Reshaping an antibody interface with an MmcQ/YjbR family protein

The antibody Fv studied here covers a patch of strands and adjoining loops on an MmcQ/YjbR family DNA-binding protein from Pseudomonadota. The patch mixes a pair of neighbouring histidines with acidic, basic and aromatic side chains.

Target sequence: MKFAEVRRHAMALPEVTEEPHHQYSSFRVRGKIFVTVPPDKEHLHIFVDEPHREQALALYPEFLEKVMWGGKVVGVRASLPSASPSVIRTLVRQAWQYKAPKSLVAASDPGRPSGGGEG

Starting antibody: VH: QVQLVQSGAEVKKPGSSVKVSCKASGYTFNDYDIHWVRQAPGQGLEWMGIIDLEIFGIYYNQRFKGRVTITADESTSTAYMELSSLRSEDTAVYYCARGGEGGLWIAYWGQGTLVTVSS VL: DIVMTQTPLSLSVTPGQPASISCRSSQSLLNEFGENQLHWYLQKPGQSPQLLIYKVSNRASGVPDRFSGSGSGTDFTLKISRVEAEDVGVYYCMQSLGTQYTFGQGTKLEIK

Modelled complex:
């Protein structure tokens, strides 16, 4: 998968910005990082919730590996040249849902009734 | 308001280690980096390293590689810096500091911790 | 490492007069987003450092408009249009490109 395809998919998600983060670039939803990109543009770090990352790591070890923090798995590192585009698009959307405010996730689901107040 | 409160001054012997604490308050601890910077008496500022709590990264100044360990306890909103194999030239004021948004500059500084290494 | 060189290292200024501090980097501080990763700090006597200016020209909250920053690539300048007694201290530039951050040597500002 090419980085340009990742960028297009991420930027199509609601309220996503692309911003620098140290040596990386980052995709953020309302200031929260859900994906970082090393300078080589050949890898992603995807900060997806535990159920989704454990499933993805079990199914796709050919292009996904653990991101470790203090002895815990906190995300997945993807190798883009060997990655399945559909898997990457799914993980990026899941990471966006994990980091986005609940109200924004609810508003982006057309099958869900409008919630209550805003905080 | 953002506050970084550091542990008290320490007197250490050469060859020992020191661990300085930095208690953060007034913001969401995991949303920002914590930098460590030192200043020897009458000298300038020297960057030691960073813990990036947003993307789970730790980066050290390579001049300290192998002697500095930076950690954090998210449950107490406290960052730590440990310097091992102390020498007299490690006598300095040690600062923790919170990064700005996106982690690209240092925004808020702790009060500093004097570490004296006496031979 | 990116070396940051400040000039002058010491500056003595009559109150009300302008001051200018130069900071030069050993390589360009421009990132892929077109932003120069250069910041300025002031350490007043006996105090912790404080942020003055981030990303070349953006004043931090509470910093008077007599402070301004300019430059690009490898050459950067901090200017104080009219120096006041409270401006005494040591001024540092810092670069945050990549993962190896470095400070300049500092410029000590004194009142004549």
């Amino acid at each position: 998968m090419k980085f340009a395809e990742v960028r297009r998919h991420a930027m199509a998600l609601p309220e996503v910005t692309e911003e620098p983060h140290h040596q990386y670039s980052s995709f953020r939803v309302r200031g929260k990082i859900f994906v970082t990109v090393p300078p080589d543009k050949e890898h992603l770090h995807i900060f997806v919730d535990e159920p989704h990352r454990e499933q993805a790591l079990a199914l796709y070890p050919e292009f996904l590996e653990k991101v470790m923090w203090g002895g815990k798995v906190v995300g997945v590192r993807a190798s883009l040249p060997s990655a399945s585009p559909s898997v990457i698009r799914t993980l990026v959307r899941q990471a966006w849902q994990y980091k986005a405010p609940k109200s924004l996730v609810a508003a982006s689901d057309p099958g869900r009734p409008s919630g209550g107040g805003e905080g | 308001q953002v506050q970084l409160v550091q542990s008290g001054a320490e007197v250490k012997k050469p060859g020992s280690s020191v661990k300085v604490s930095c208690k953060a308050s007034g913001y969401t601890f995991n949303d920002y980096d914590i930098h460590w910077v030192r200043q020897a008496p009458g000298q300038g500022l020297e960057w030691m390293g960073i813990i990036d709590l947003e993307i789970f990264g730790i980066y050290y100044n390579q001049r300290f590689k192998g002697r500095v360990t930076i950690t954090a306890d998210e449950s107490t909103s406290t960052a730590y810096m440990e310097l091992s194999s102390l020498r007299s030239e490690d006598t300095a004021v040690y600062y923790c500091a919170r990064g700005g948004e996106g982690g690209l500059w240092i925004a808020y500084w702790g009060q500093g911790t004097l570490v004296t290494v006496s031979s | 490492d990116i070396v940051m060189t400040q000039t002058p290292l010491s500056l003595s200024v009559t109150p009300g007069q302008p001051a200018s501090i130069s900071c030069r980097s050993s390589q360009s501080l421009l990132n892929e987003f077109g932003e120069n990763q250069l910041h300025w700090y002031l350490q007043k006597p006996g105090q912790s450092p404080q942020l003055l200016i981030y990303k070349v020209s953006n004043r931090a909250s509470g910093v008077p408009d007599r402070f301004s920053g300019s430059g690009s690539g490898t050459d950067f300048t901090l200017k104080i249009s009219r120096v006041e007694a409270e401006d005494v201290g040591v001024y540092y530039c810092m670069q945050s490109l990549g993962t190896q951050y470095t400070f300049g040597q500092g410029t000590k500002l004194e009142i004549k």

Antibody residues are labelled HC for the heavy chain or LC for the light chain, and numbering runs sequentially along each chain. All structures and binding changes described here come from computation, not measurement.

At the outset, HC CDR-H2 reaches from target His21 and His22 across a hydrophobic area to target Trp69. CDR-H3 lies beside the same histidines, while the LC loops meet the residues flanking them. Each design is built on, and compared with, the best one so far, called the reference.

The first design carries HC Y59H in CDR-H2, and predicted binding is essentially unchanged. The tyrosine only grazes target Gln23 and Tyr24, and the histidine keeps a faint contact with Gln23. One polar ring seems able to stand in for another at this margin. The starting antibody remains the reference.

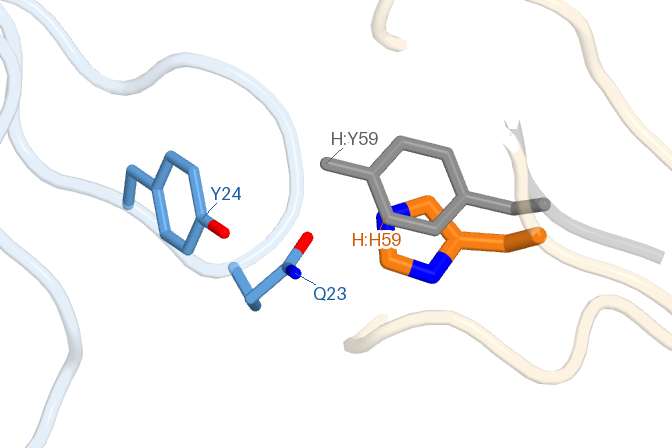
HC Y59H beside target Gln23 and Tyr24, with the old side chain in gray, the new one in orange and target residues in blue. Only one of the repeated predictions is pictured each time, with dashes for its possible hydrogen bonds; the discussion ignores those that don't recur across predictions.

With HC E101Y/LC T99N, predicted affinity increases. HC Glu101 in CDR-H3 has no lasting contact with the target, whereas the tyrosine hydrogen bonds to target Glu19 and lies against both Glu19 and Arg28. Tyrosine suits such a pair, offering a hydroxyl to the carboxylate and a flat ring to the arginine. In CDR-L3, LC Asn99 meets target Gln23 more loosely than the threonine does. Nearby, HC Gly102 gains a hydrogen bond between its backbone and that of target His22, while HC Leu104 loses its packing against target His21. The tyrosine is a plausible source of the gain, but its effect is not isolated. Both replacements enter the reference.

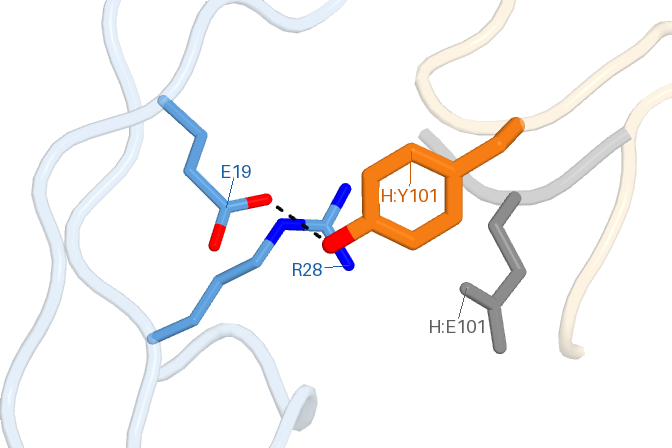
HC E101Y with target Glu19 and Arg28.

The combination HC Y59N/G102A/L104V is predicted to be harmful. In the current reference, HC Tyr59 hydrogen bonds to target Tyr24, a link the shorter asparagine does not make. In CDR-H3, the backbone of HC Gly102 bonds to target His21 and His22, and HC Leu104 rests against target Pro20 and His22. Alanine and valine leave only glancing contacts, and HC Tyr101 also comes away from target Arg28. Glycine can adopt backbone angles that other residues find costly, so a change in loop shape may add to the lost side-chain contacts. None of these replacements is kept.

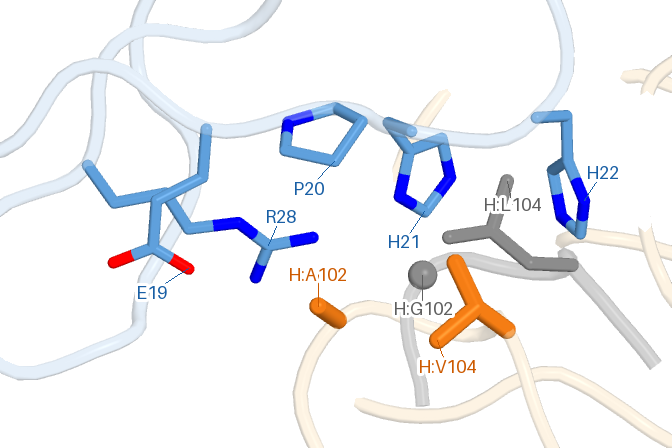
HC G102A/L104V near target Glu19, Pro20, His21, His22 and Arg28.

LC F33M, made alone in CDR-L1, reduces predicted binding. The phenylalanine ring spreads over target Glu18, Glu19, Pro20 and Ser25, but methionine covers only Glu18 and Pro20. Both side chains are hydrophobic, which suggests that shape matters here: a broad, rigid ring fits this strand surface better than a narrow, flexible chain. LC Phe33 stays.

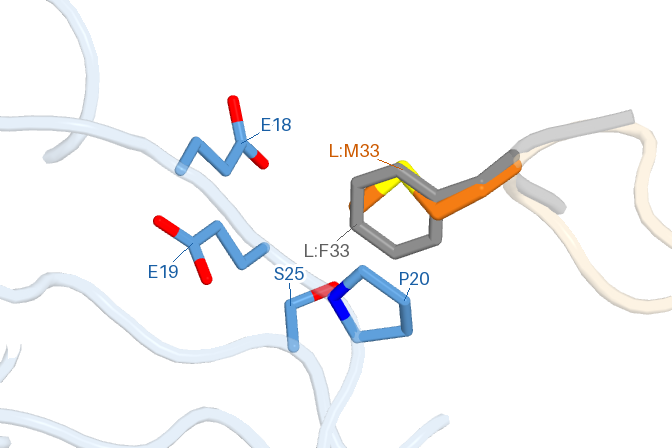
LC F33M against target Glu18, Glu19, Pro20 and Ser25.

For HC E54Y/Y59S/L104F, predicted affinity decreases sharply. In the reference, HC Glu54 of CDR-H2 forms a salt bridge with target Arg28 and leans on Ile33, HC Tyr59 bonds to target Tyr24, and HC Leu104 fits against target Pro20 and His22. The variant cannot be placed reliably on the target, so its contacts are unknown. Losing the negative charge, shortening a hydrogen-bonding side chain or crowding the interface with new rings could each contribute. The design is set aside.

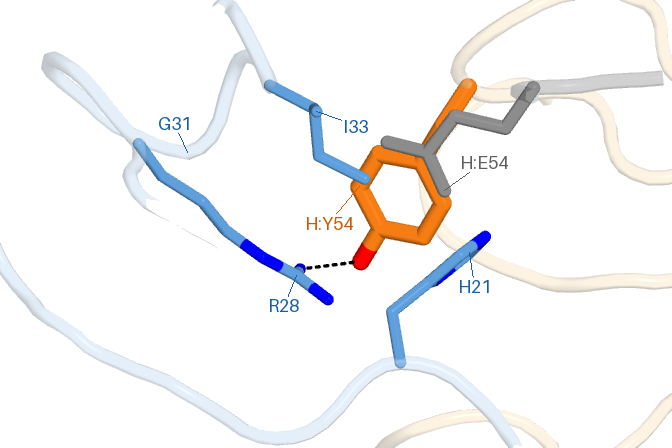
HC E54Y with target His21, Arg28, Gly31 and Ile33.

Pairing the replacements HC G102L/LC F33W is predicted to be severely damaging. Both add bulk where the reference already sits close to the target, at the glycine backbone that bonds to target His21 and His22 and at the ring that covers target Glu18 to Pro20. Crowding is a reasonable guess, but the modelled complex is too uncertain to show it or to single out either replacement. The reference stands.

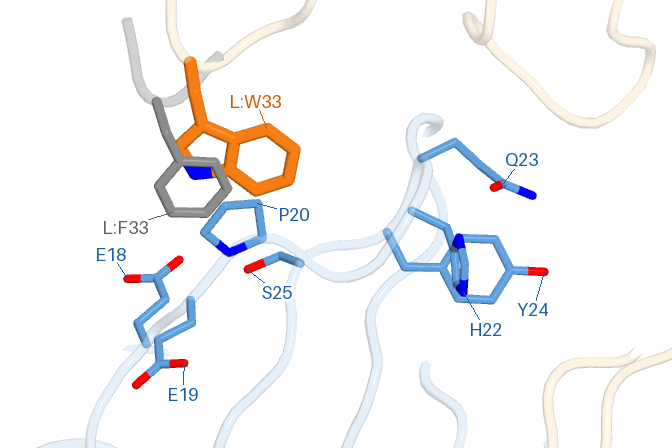
LC F33W with target Glu18 to Pro20 and His22 to Ser25.

The design with HC I58E/LC N99S has greatly reduced predicted binding. HC Ile58 in CDR-H2 normally lies against target Trp69, while LC Asn99 only brushes target Gln23. Again no dependable arrangement of the complex emerges. A carboxylate is a poor substitute for a hydrocarbon against an indole ring, which makes the HC replacement the likelier cause, though the serine cannot be cleared. Neither is carried forward.

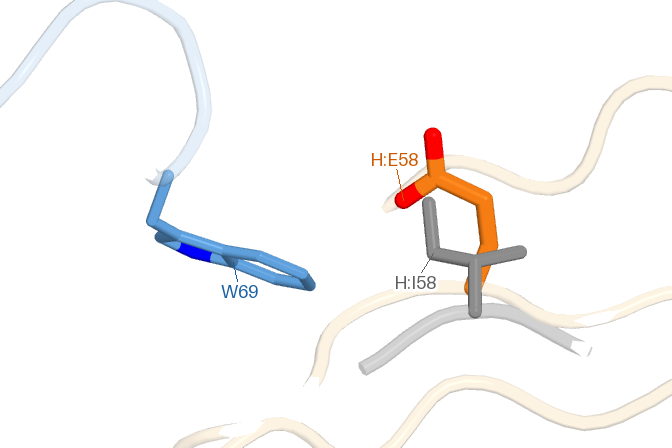
HC I58E beside target Trp69, with the variant overlaid on the reference pose.

Predicted affinity decreases with HC E54Q/LC G98H. Glutamine is about the size of glutamate and still rests on target Ile33, but it has no charge, and the salt bridge to target Arg28 disappears. LC position 98 in CDR-L3 only skims target Gln23 with either residue. The backbone bond between HC Gly102 and target His22 is also lost. These changes point to a role for the charge at HC position 54 without isolating it, and the reference keeps its glutamate and glycine.

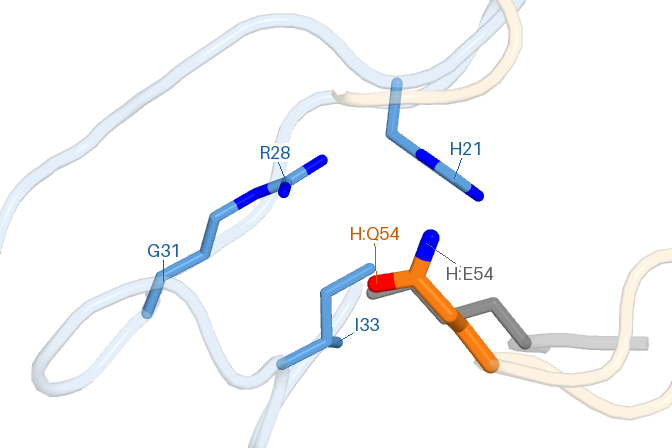
HC E54Q among target His21, Arg28, Gly31 and Ile33.

LC E32S/Q37L, both in CDR-L1, is predicted to be tolerated, with no clear gain or loss. Serine gives up the salt bridge from LC Glu32 to target Lys41, and LC position 37 makes no persistent target contact before or after. Salt bridges evidently need not count for much. This one may be exposed to water, which would offset the attraction between the charges. With nothing gained, the reference is retained.

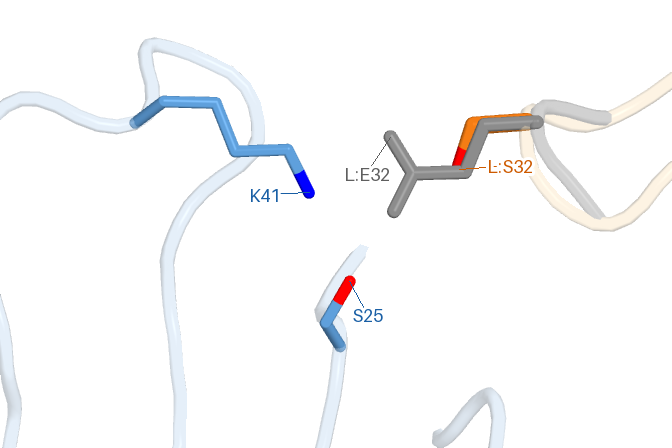
LC E32S with target Ser25 and Lys41.

Predicted binding is improved by HC L53F/G57L/LC S96G. In CDR-H2, HC Gly57 has only a faint contact with target Trp69, whereas leucine reaches target Tyr24 and settles against it, adding nonpolar contact where there was no side chain. HC position 53 stays at the fringe of target Trp69, and LC position 96 in CDR-L3 has no stable contact in either form. Elsewhere, HC Tyr59 gains a hydrogen bond to target Gln23, and HC Ile55 loses packing against target Ile33 and Phe47. The leucine offers the most direct explanation, though the result belongs to the whole set, which becomes the new reference.

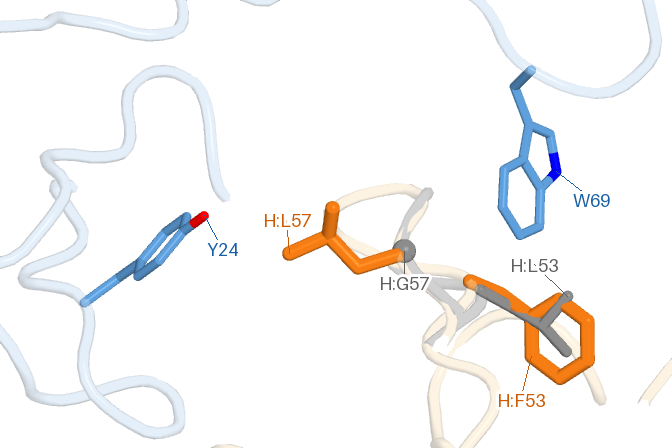
HC L53F/G57L with target Tyr24 and Trp69.

HC I55V/LC N99T is predicted to be harmful. HC Ile55 in CDR-H2 nestles among target His21, Tyr24 and Thr36. The smaller valine keeps His21 and Thr36, loses Tyr24 and picks up target Ile33 and Phe47, while the restored LC threonine sits more closely against target Gln23. The contacts do not readily explain the loss, and they show that touching more residues need not mean a better fit. Both replacements are dropped.

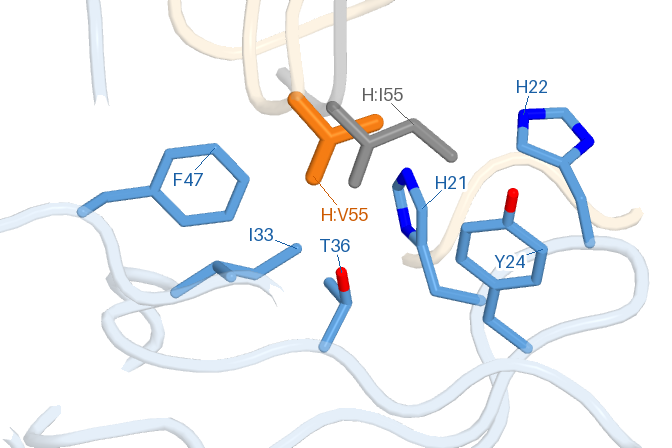
HC I55V among target His21, His22, Tyr24, Ile33, Thr36 and Phe47.

With HC I58N/Y101F/G102F, predicted affinity decreases steeply. HC Asn58 trades nonpolar packing on target Trp69 for a hydrogen bond. HC Phe101, lacking the hydroxyl that bonds to target Glu19, no longer holds any regular contact, and HC Phe102 takes its place against Glu19 and Arg28. The backbone at HC position 102 now bonds to target His21 instead of His22. CDR-H2 gains some contacts, but framework residue HC Glu74 loses its hydrogen bond to target Trp69. The new interactions apparently fail to make up for the old arrangement, and the design is not adopted.

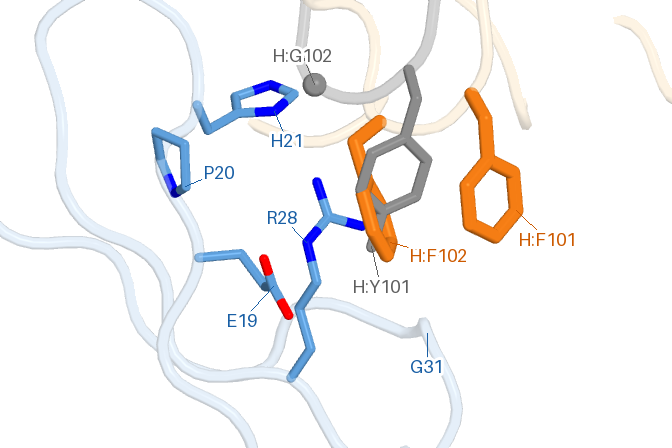
HC Y101F/G102F near target Glu19, Pro20, His21, Arg28 and Gly31.

HC F53L/L57G/Y101E restores the starting heavy chain, and predicted binding is reduced. The contact of HC Leu57 with target Tyr24 goes, as do those of HC Tyr101 with target Glu19 and Arg28, while HC position 53 remains marginal. Hydrogen bonds from HC Tyr59 to target Gln23 and from HC Glu74 to target Trp69 also vanish. HC Ile55 regains target Ile33 and Phe47, seemingly too little to compensate. The reference is unchanged.

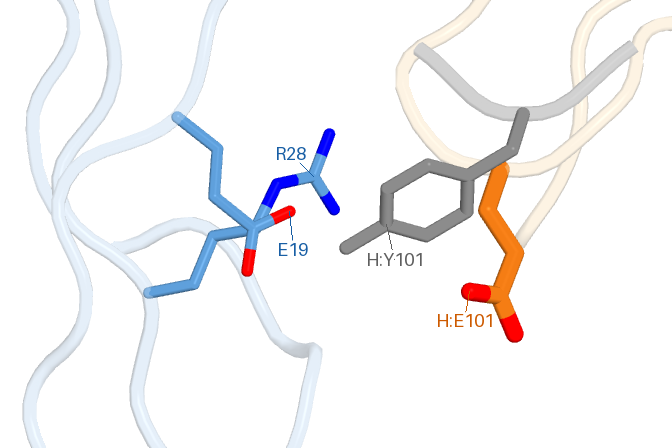
HC Y101E with target Glu19 and Arg28.

When HC L57G/Y101E is made with HC Phe53 left in place, predicted affinity also decreases. The same contacts with target Tyr24, Glu19 and Arg28 are lost, along with the bonds from HC Tyr59 to target Gln23 and from HC Gly102 to target His22. HC Phe53 therefore cannot preserve the predicted gain without this pair. HC Leu57, HC Tyr101 or both appear to matter, and both are retained.

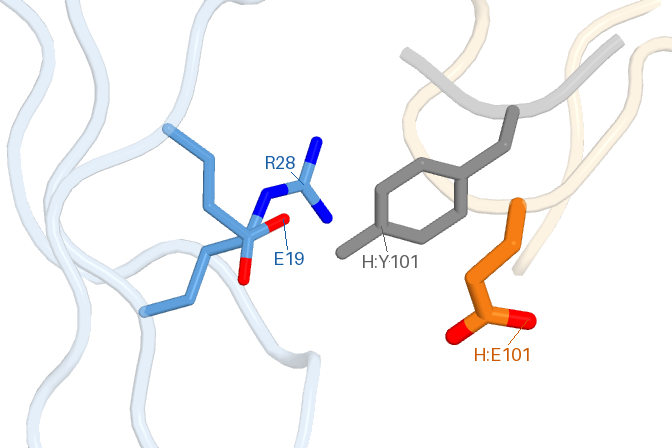
HC Y101E, from the L57G/Y101E design, beside target Glu19 and Arg28.

The single replacement LC Q100P in CDR-L3 is predicted to be advantageous. Neither glutamine nor proline has a sustained contact with the target. However, the backbone of nearby LC Leu97 gains a hydrogen bond to target Gln23, while HC Tyr59 loses its bond to that residue and HC Asp31 loses a salt bridge with target Lys32. Proline restricts backbone rotation, so it may act indirectly by holding the loop in a shape that suits Gln23. It joins the reference.

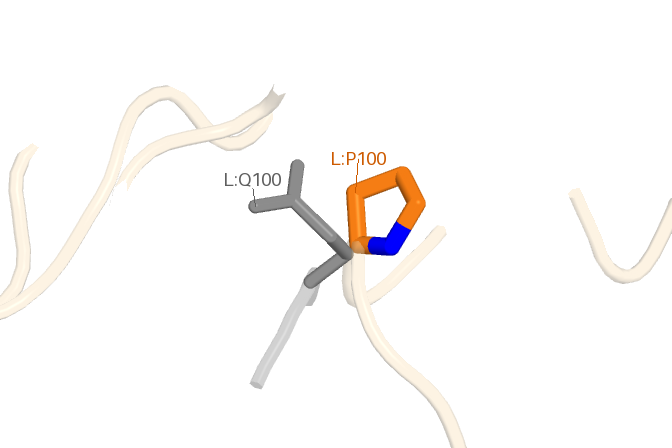
LC Q100P, with no target residue near enough to be drawn.

Predicted binding is reduced for HC Y101Q/G102H/LC L97M. HC Gln101 keeps none of the tyrosine's hold on target Glu19 and Arg28. HC His102 hydrogen bonds to both and lies against Arg28, but lacks the glycine's backbone bond to target His22. In CDR-L3, LC Met97 is left with only a light contact with target Gln23 in place of a backbone hydrogen bond. Engaging the same target side chains from the next position seems not to repay these losses, and the replacements are discarded.

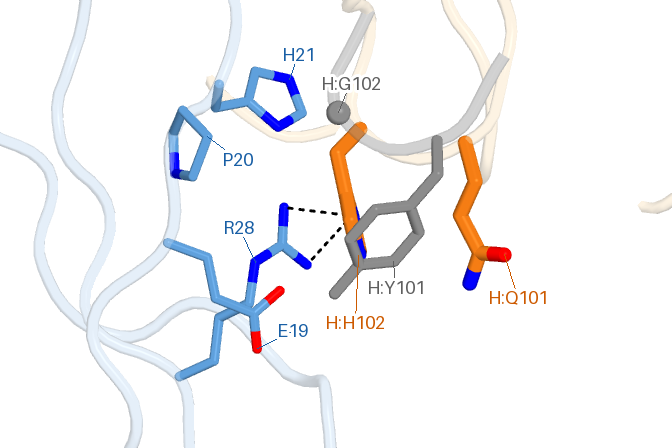
HC Y101Q/G102H with target Glu19, Pro20, His21 and Arg28.

The best design overall carries HC L53F/G57L/E101Y and LC S96G/T99N/Q100P. Its predicted binding is greatly improved over the starting antibody, although confidence in the modelled interface is only moderate.

Final sequence: VH: QVQLVQSGAEVKKPGSSVKVSCKASGYTFNDYDIHWVRQAPGQGLEWMGIIDFEIFLIYYNQRFKGRVTITADESTSTAYMELSSLRSEDTAVYYCARGGYGGLWIAYWGQGTLVTVSS VL: DIVMTQTPLSLSVTPGQPASISCRSSQSLLNEFGENQLHWYLQKPGQSPQLLIYKVSNRASGVPDRFSGSGSGTDFTLKISRVEAEDVGVYYCMQGLGNPYTFGQGTKLEIK

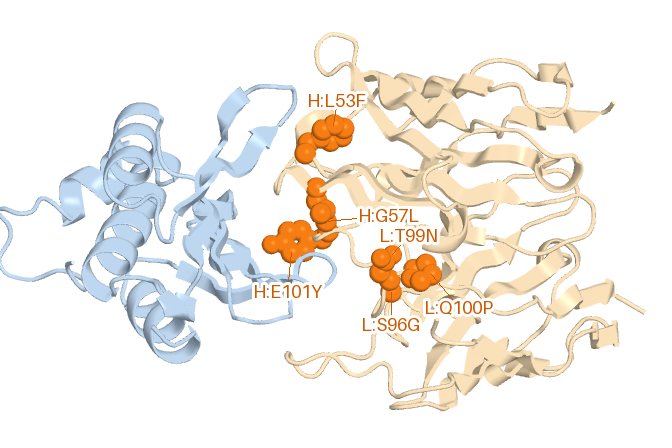
The whole final complex, with the target in pale blue, the antibody in pale orange and side chains that differ from the start as orange spheres.

The predictions favor a binder that surrounds target His21 and His22 with hydrogen-bond partners. HC Asp33, HC Asp52 and LC Tyr101 serve this role, though none is varied here, together with the backbones of HC Gly102 and Gly103. Beside this polar centre, they favor tyrosine at HC position 101 for target Glu19 and Arg28, and an acidic side chain at HC position 54 for Arg28.

Around it, the preferred side chains are nonpolar and closely fitted: HC Ile55 against target His21, Tyr24 and Thr36, HC Phe56 and Ile58 against target Trp69, and HC Leu104 and LC Phe33 against target Pro20. Leucine at HC position 57 belongs to the better designs, although its contact with target Tyr24 is not a steady feature of the final model. Proline at LC position 100 is favored, probably for loop shape, while the salt bridge to target Lys41 appears dispensable.

The predictions argue against exchanging LC Phe33 for methionine. On the less certain evidence of combined replacements, they also argue against enlarging that ring, putting any side chain on HC Gly102, removing the charge of HC Glu54, making HC Ile58 polar or giving up HC Tyr101.